The target is a nematode ubiquitin-related modifier 1 homolog: MKLALEFAGGSQTLVNNQTRHEIELADDKQWLMSDLLGWILENLLVDCSTPDLLIKDGTVRPGILVLVNDCDWELTGGLDSEISAGDTITFLSTLHGG

The starting design is an 84-residue minibinder: NNLKNLSEEEEELALIASIMIRQFKALLQRRVIESGGDPYKIAEELKNSEEFKGGFSEEQIRFFKEKYGPEFEEEVEKLIKELQ

Predicted structure:
């Protein structure tokens, strides 16, 4: 299944300053946000020296705003949010750049 | 080639603008749910807040206002009506 991932507000620095990533996941299970975070660690942050600035201990770092389409992930289930084909998942850092 | 590079910059600015609209809608919804306050007043305060603008450059904010201002206002008005 195909998704879009977006990183902005500073979080894009962890993924080569690339804001939008179009990815394809195996369509063999119901993907949850927790599964997607694992995928991001293994596929987009594999060469990142500081992955904990986005994802630590199976969740996002405090201060990261996570959207499932246009909805705060806490309203869709947090780590248990169901991910569907065509979704856009957005990771926004709320820290100011210098 | 400057024309190609300019087009890529405009595509990035458009992408950021779409993200800004979605961020605003999420922040507005959360603040209204948490406070029970007037969505219209909260939206006006949020538009100028560092929580909304602080993650974006002046160029990104300027492009957003110039190219996406009307769309943004329409989306905000729809959400305000849903939250009232």
């Amino acid at each position: 299944m195909k998704l879009a991932l977006e990183f902005a507000g500073g979080s894009q620095t962890l993924v080569n300053n690339q804001t939008r990533h179009e990815i394809e996941l195996a369509d063999d299970k119901q993907w949850l946000m927790s599964d997607l975070l694992g995928w991001i660690l293994e596929n987009l942050l594999v060469d990142c020296s500081t992955p904990d600035l986005l994802i630590k201990d199976g969740t996002v770092r405090p201060g990261i705003l996570v959207l499932v389409n246009d909805c705060d992930w806490e309203l869709t289930g947090g780590l248990d949010s169901e991910i569907s084909a065509g979704d856009t998942i957005t990771f926004l850092s709320t820290l100011h750049g210098g | 080639n400057n024309l190609k590079n300019l087009s890529e910059e405009e595509e990035e600015l458009a992408l950021i603008a779409s993200i800004m609209i979605r961020q605003f809608k999420a922040l507005l919804q959360r603040r209204v749910i948490e406070s029970g306050g007037d969505p219209y007043k909260i939206a006006e305060e949020l538009k100028n807040s560092e929580e909304f603008k602080g993650g974006f450059s002046e160029e990104q904010i300027r492009f957003f206002k110039e190219k996406y201002g009307p769309e943004f206002e329409e989306e905000v008005e729809k959400l305000i009506k849903e939250l009232q």

The site spans target strands carrying Glu6, Arg20, Thr90, Leu65, Leu67 and Leu92, a loop carrying Asp70, Cys71 and Asp72, and a helix carrying Glu74 and Leu75. The binder meets this mix of hydrophobic and charged side chains mainly with its first helix.

Every structure and outcome here is predicted; none comes from measurement. Each mutant is made from the template, meaning the best binder so far, and compared with it.

## Mutant 1: L15S

Leu15, in the binder's first helix, rests against target Thr19. Does L15S weaken or strengthen the binder's grip?

Prediction: It weakens it greatly. No reliable binding pose emerges, so the starting design remains the template. Small, polar serine probably cannot replace leucine's nonpolar packing surface.

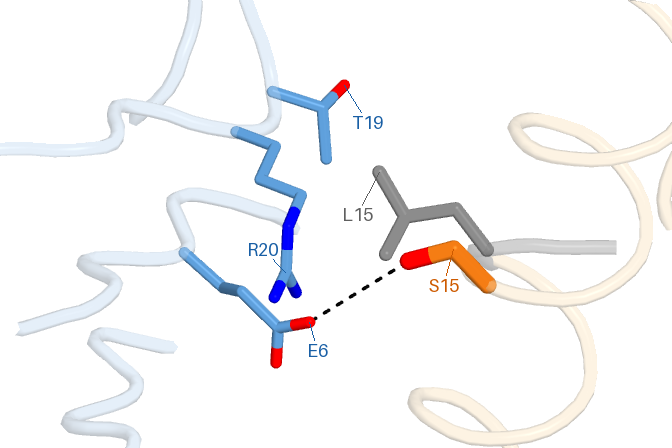
L15S, with the old side chain in gray, the new one in orange, and target Glu6, Thr19 and Arg20 in blue. Throughout, dashed lines are the polar contacts of just the one model drawn; a bond that most other predictions lack is treated as absent in the text.

## Mutant 2: R30K

Farther along that helix, binder Arg30 forms a salt bridge with target Asp72. Is R30K a help, a hindrance, or neither for binding?

Prediction: A large help, and this mutant becomes the template. Lys30 lies against target Asp72 and pairs with both Asp72 and Glu74. Binder Ala26 gains contact with target Leu67 and Cys71. These gains seem to outweigh any repulsion from binder Glu34, now near target Glu74.

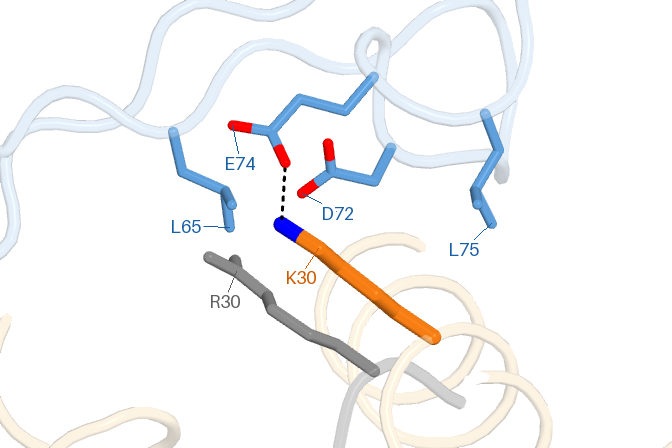
R30K beside target Leu65, Asp72, Glu74 and Leu75.

## Mutant 3: L15I/Q23A

In the template's first helix, Leu15 contacts target Thr19 and Arg20, while Gln23 contacts target Leu65 and Leu92. Would L15I/Q23A bind less well than the template?

Prediction: No, it would bind better, and both mutations are carried forward. Ile15 keeps the contact with target Arg20, and Ala23 only grazes target Leu65, Leu67 and Leu92. Binder Ile19 trades target Ala8 for Thr90. Removing a polar amide from a leucine patch may help, though this pair alone cannot assign the credit.

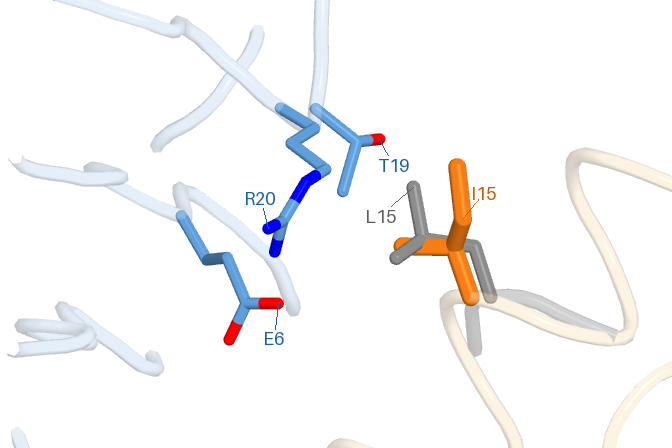
L15I near target Glu6, Thr19 and Arg20.

## Mutant 4: R22K

Binder Arg22, in the first helix, forms a salt bridge with target Glu6, leans on Asp70 and hydrogen-bonds to Thr90. Consider R22K. Does it raise, lower or preserve binding?

Prediction: It lowers it. Lysine still reaches target Glu6 and Asp70 but loses the bond to Thr90, and binder Ile15 leaves target Arg20. Arginine's broad guanidinium group probably serves several partners more easily.

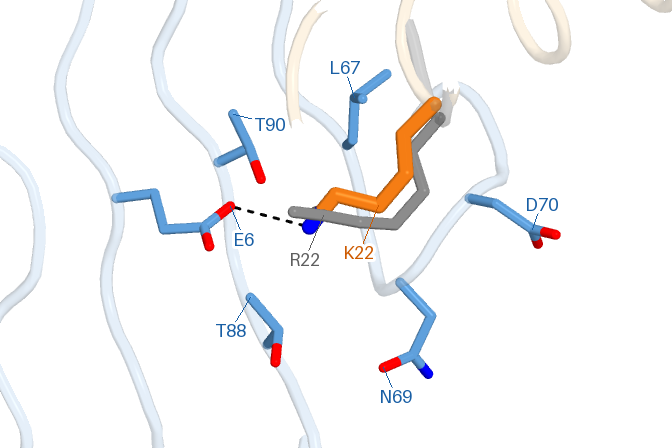
R22K among target Glu6, Asp70 and Thr90.

## Mutant 5: K30R

Binder Lys30 pairs with target Asp72 and Glu74. Does the reversal K30R weaken or strengthen the grip?

Prediction: It weakens it. Arginine bridges only to target Asp72, and binder Ala26 moves from target Cys71 to Asp72. The charge is unchanged, so lysine's advantage likely lies in how it fits between the two acids.

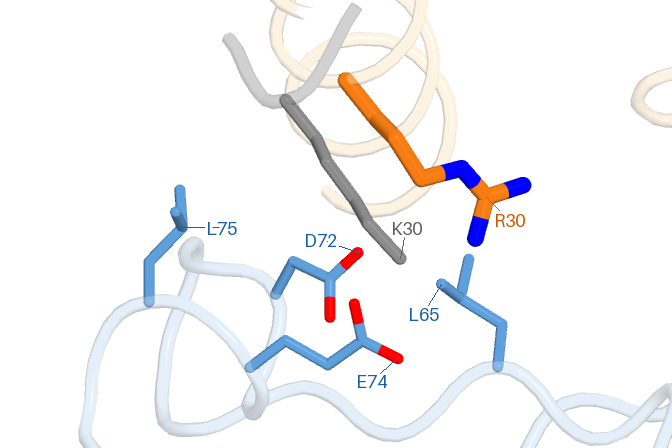
K30R facing target Asp72 and Glu74.

## Mutant 6: G55F

Gly55, in the binder's third helix, only brushes target Gly9, Leu92, Ser93 and Thr94. What is the verdict on G55F: help, hindrance or neither?

Prediction: Neither, really, and the template keeps glycine. The ring settles against target Leu65, Leu92, Ser93 and Thr94, and binder Ile19 also reaches Leu92. The contacts do not explain why this extra packing brings no clear benefit.

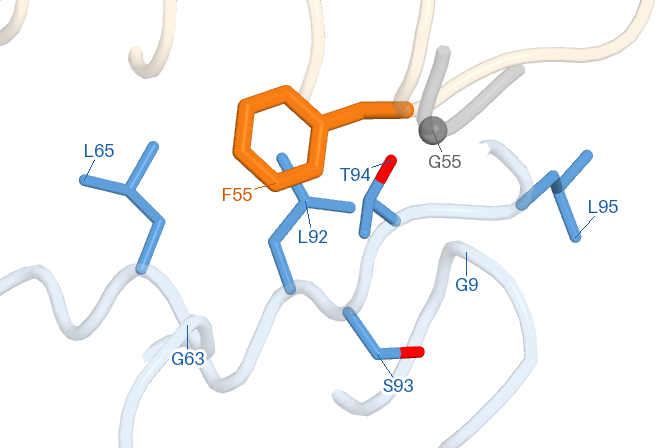
G55F near target Leu65, Leu92, Ser93 and Thr94.

## Mutant 7: R22K/K30R

Binder Arg22 engages target Glu6, Asp70 and Thr90, and binder Lys30 engages target Asp72 and Glu74. Would the swap R22K/K30R bind less well than the template?

Prediction: Yes, far less well. Lys22 retains arginine's partners this time, but Arg30 lacks the bridge to target Glu74, and binder Ala26 leaves target Cys71. Each mutation is unfavorable alone, and their costs appear to accumulate.

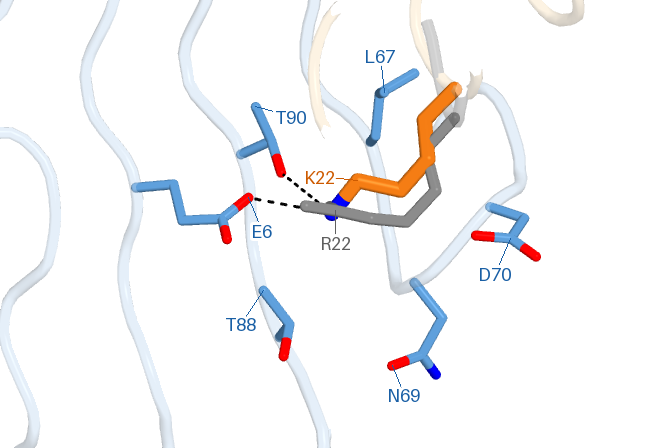
R22K beside target Glu6, Asp70 and Thr90.

## Mutant 8: K25R

Lys25, in the binder's first helix, forms a salt bridge with target Asp70. Does K25R raise, lower or preserve binding?

Prediction: It lowers it. Arginine keeps the bridge and adds packing against target Asp70, while binder Ala26 gains contact with target Asp72. Nothing in these contacts clearly accounts for the decline.

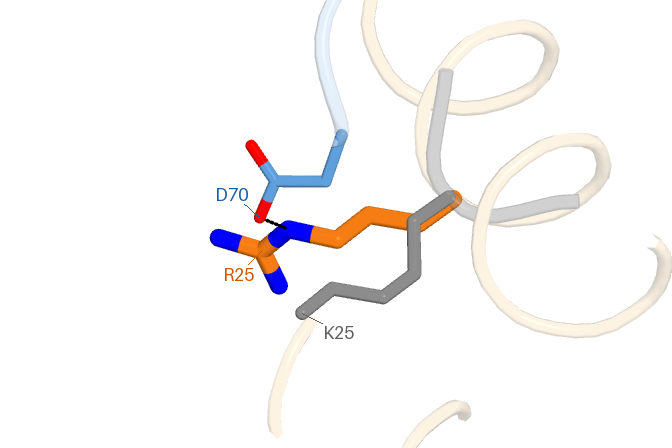
K25R next to target Asp70.

## Mutant 9: A23Q

Binder Ala23 sits in light contact with target Leu65, Leu67 and Leu92. Does A23Q weaken or strengthen the grip?

Prediction: It weakens it sharply. Glutamine presses on target Leu65 and Leu92, and binder Ile19 loses target Thr90. This reversal isolates the value of alanine: a longer, polar side chain probably keeps the helix from seating well over the leucines.

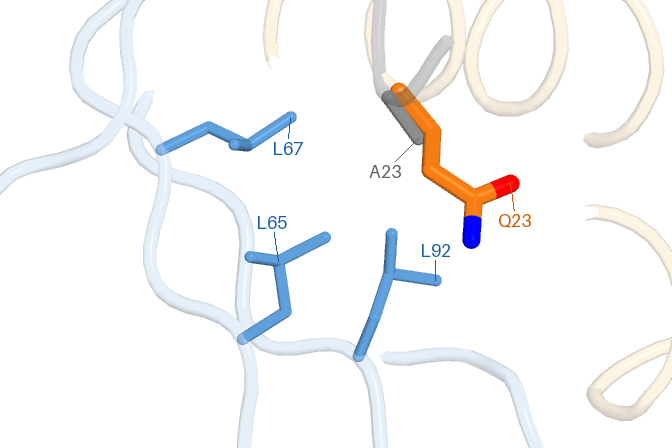
A23Q opposite target Leu65, Leu67 and Leu92.

## Mutant 10: I15V/F56S

Binder Ile15 rests on target Arg20, and Phe56, in a binder loop, rests on target Leu92. Is I15V/F56S a help, a hindrance or neither?

Prediction: A severe hindrance. The binder can no longer be placed on the target with confidence. Both mutations remove nonpolar surface, which is a plausible cause, but their shares cannot be separated.

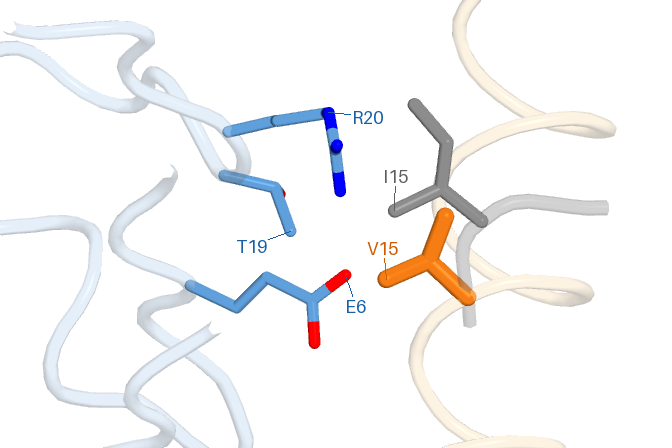
I15V near target Glu6, Thr19 and Arg20.

## Mutant 11: A23G

Binder Ala23 offers just a methyl group to target Leu65, Leu67 and Leu92. Would A23G bind less well than the template?

Prediction: Yes, much less well. Glycine skims the same leucines, but contacts rearrange elsewhere. Binder Ile19 gains target Ala8 and Leu92, while binder Lys25 loses its bridge to target Asp70 and binder Ala26 loses target Cys71. Glycine's flexibility may unsettle a helix that alanine supports.

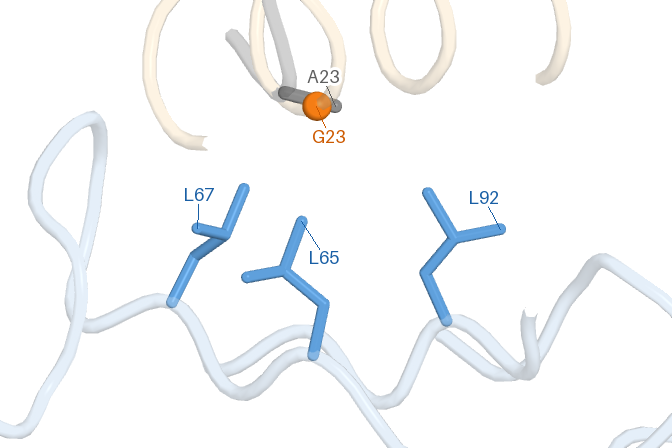
A23G facing target Leu65, Leu67 and Leu92.

## Mutant 12: I15L/I33L

Toward opposite ends of the binder's first helix, Ile15 touches target Arg20 and Ile33 touches target Leu75. Consider I15L/I33L. Does it raise, lower or preserve binding?

Prediction: It roughly preserves it, and the template is unchanged. Leu15 reaches target Thr19 and Arg20, and Leu33 still meets target Leu75, though binder Ile19 loses target Thr90. Both positions seem to accept either isomer, unless opposing effects cancel.

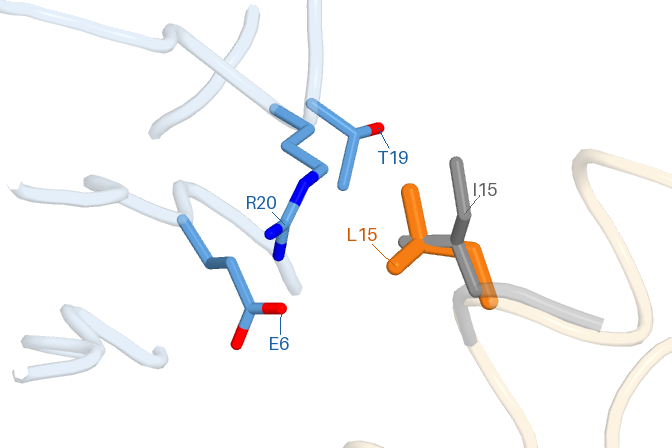
I15L beside target Glu6, Thr19 and Arg20.

## Mutant 13: A26S/K30S

In the binder's first helix, Ala26 nestles against target Cys71, and Lys30 bridges to target Asp72 and Glu74. Does A26S/K30S weaken or strengthen the grip?

Prediction: It weakens it greatly. Ser26 contacts target Asp72 and hydrogen-bonds to its backbone, while Ser30 hardly reaches the target. The new bond probably cannot repay the lost salt bridges, although either mutation could contribute.

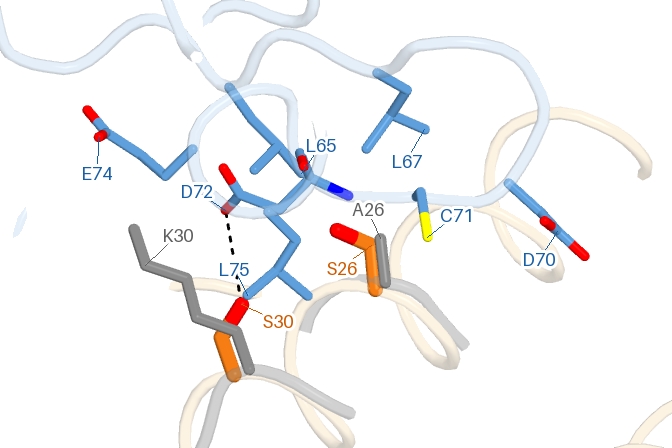
A26S/K30S near target Cys71, Asp72, Glu74 and Leu75.

## Mutant 14: I19V/A26I

Ile19, in the binder's first helix, lies against target Glu6 and Thr90, and Ala26 against target Cys71. Does I19V/A26I help binding, hinder it, or do neither?

Prediction: It hinders it badly. Val19 meets target Thr90 and Leu92, and Ile26 meets target Leu67 and Asp72. Binder Lys25, Leu27 and Gln29 lose target Asp70, Leu65 and Leu75, respectively. Bulk at position 26 may prop this stretch of helix away, but valine's part is not isolated.

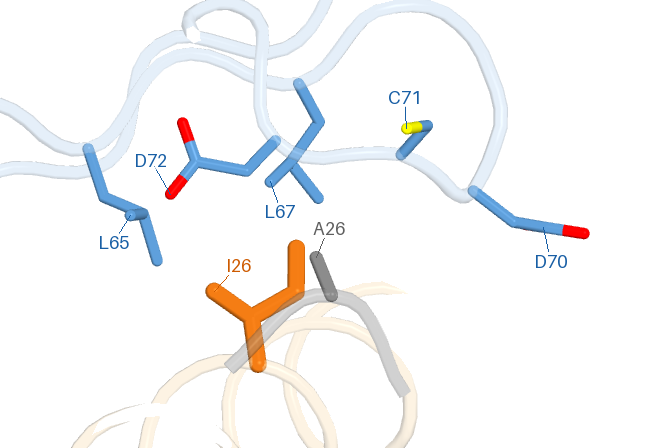
A26I among target Leu67, Asp70, Cys71 and Asp72.

## Mutant 15: I42V

Ile42, in the binder's second helix, makes no lasting contact with the target. Would I42V bind less well than the template?

Prediction: No, about as well, and it is not carried forward. Valine also stays off the interface, which likely explains why trimming a carbon matters so little.

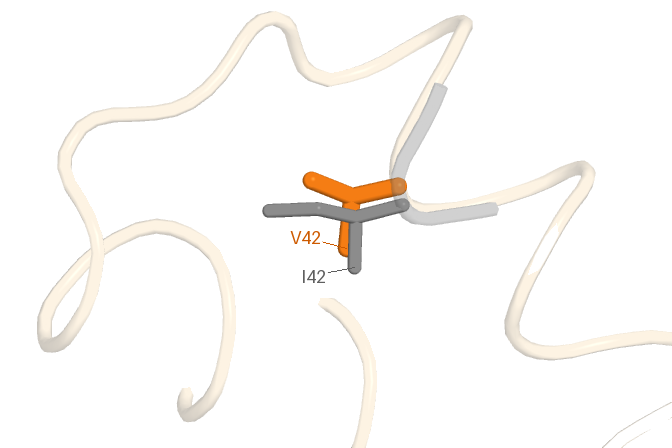
I42V, with no target residue close enough to draw.

## Mutant 16: L28F/K53L

Neither Leu28 in the binder's first helix nor Lys53 in its third touches the target consistently. Does L28F/K53L raise, lower or preserve binding?

Prediction: It lowers it. The new side chains find no stable target partner either, yet binder Lys30 loses its packing against target Asp72 as binder Ala26 gains it. An indirect change in how the helices sit is possible, but the cause is unclear.

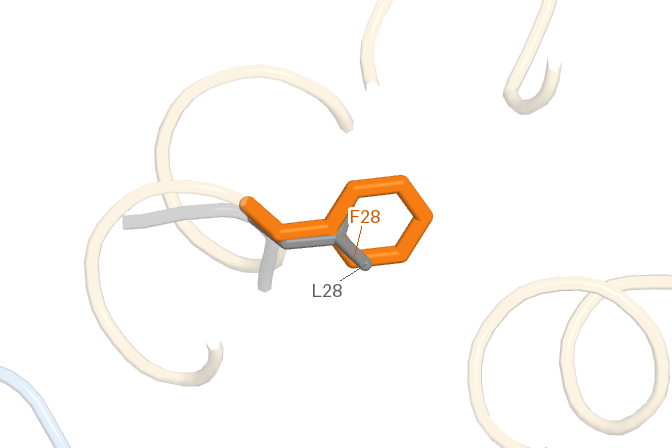
L28F, with no target residue near enough to show.

## Mutant 17: I19N

Binder Ile19 lays its branched hydrocarbon against target Glu6 and Thr90. Does I19N weaken or strengthen the grip?

Prediction: It weakens it drastically. The binder shifts on the target, and Asn19 meets target Leu92 instead. Binder Glu12 loses its hydrogen bond to target Thr19, and binder Ile15 and Arg22 lose their packing against target Arg20 and Asp70, respectively. A nonpolar side chain here appears to hold the helix in register.

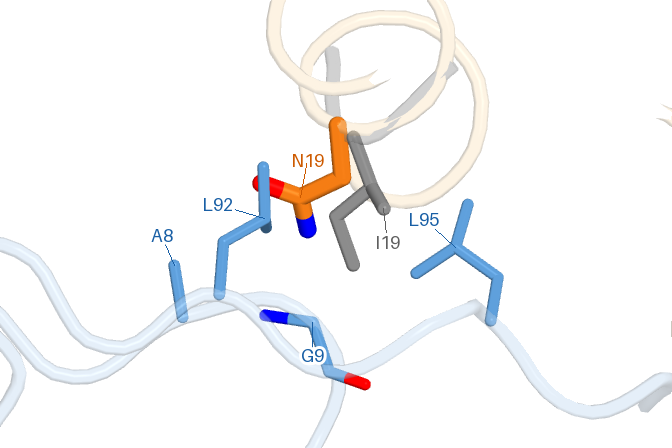
I19N, with the old binder laid onto the new pose, near target Ala8, Gly9, Leu92 and Leu95.

## Mutant 18: A23I

Binder Ala23 only just reaches the hydrophobic patch of target Leu65, Leu67 and Leu92. Is A23I a help, a hindrance or neither?

Prediction: A large hindrance. Isoleucine contacts target Leu67 and Leu92, but binder Ile19 loses target Thr90, as it does with glutamine at 23. Since polar and nonpolar replacements share this effect, excess size is the likely problem.

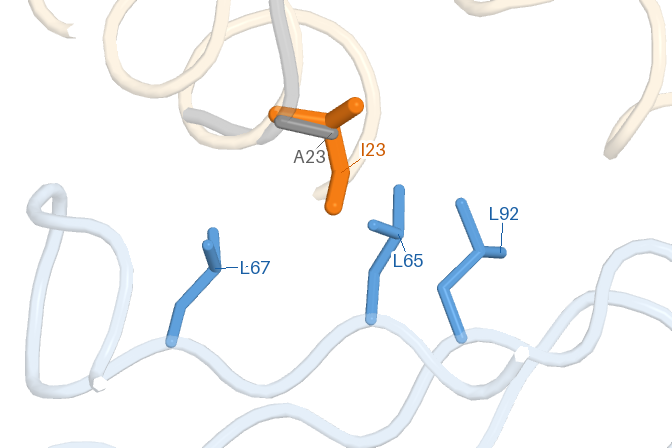
A23I beside target Leu65, Leu67 and Leu92.

## Mutant 19: R22W

Binder Arg22 links target Glu6, Asp70 and Thr90. Would R22W bind less well than the template?

Prediction: Yes, less well. Tryptophan lies against target Asn69, Asp70 and Thr88, and the backbones of binder Ala26 and target Asp70 form a hydrogen bond. These gains apparently fall short of replacing the salt bridge to target Glu6 and the hydrogen bond to Thr90.

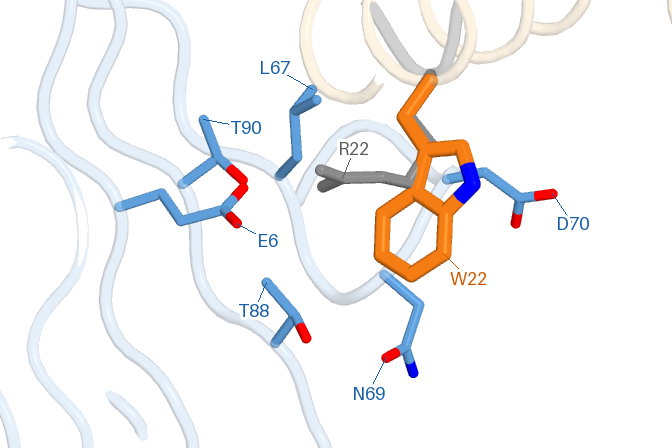
R22W among target Glu6, Asn69, Asp70, Thr88 and Thr90.

## What does this target want from a binder?

The best design carries L15I/Q23A/R30K and is predicted to bind far better than the start, with a confidently modelled interface: NNLKNLSEEEEELAIIASIMIRAFKALLQKRVIESGGDPYKIAEELKNSEEFKGGFSEEQIRFFKEKYGPEFEEEVEKLIKELQ

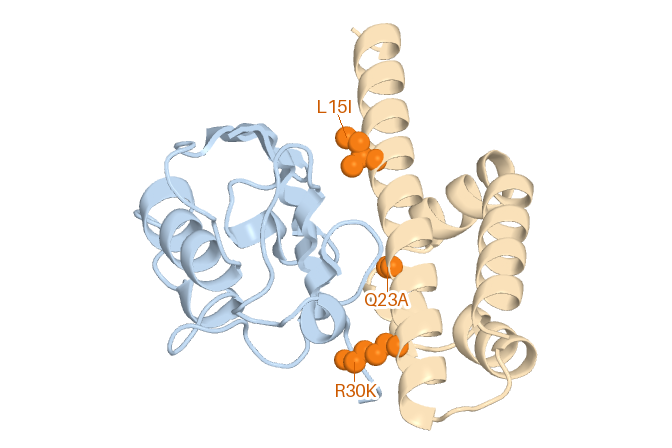
The final complex, with the target in pale blue, the binder in pale orange, and side chains that differ from the start as orange spheres.

The predictions favor a helix that presents particular basic side chains to the target's acids: arginine at 22 for Glu6 and neighboring Thr90, lysine at 25 for Asp70, and lysine at 30 for Asp72 and Glu74. Charge alone is not enough, since exchanging lysine and arginine at any of these positions lowers predicted binding.

In the middle of that binder face, they favor small residues. Alanine at 23, over the target's leucines, does far better than glycine, glutamine or isoleucine. Alanine also appears to suit position 26, against target Cys71, although it is only replaced in double mutants.

Around this center, they favor nonpolar packing: isoleucine at 19, and isoleucine or leucine at 15 and 33. Binder Leu27, Gln29 and Phe56 add modelled contacts with target Leu65, Leu75 and Leu92, respectively, and binder Glu12 hydrogen-bonds to target Thr19, but none of these is tested alone.

The predictions argue against small polar residues at 15 or 19, bulk or glycine at 23, and giving up salt bridges for other contacts. Added packing is no guarantee either: phenylalanine at 55 touches more of the target, yet leaves expected binding about the same.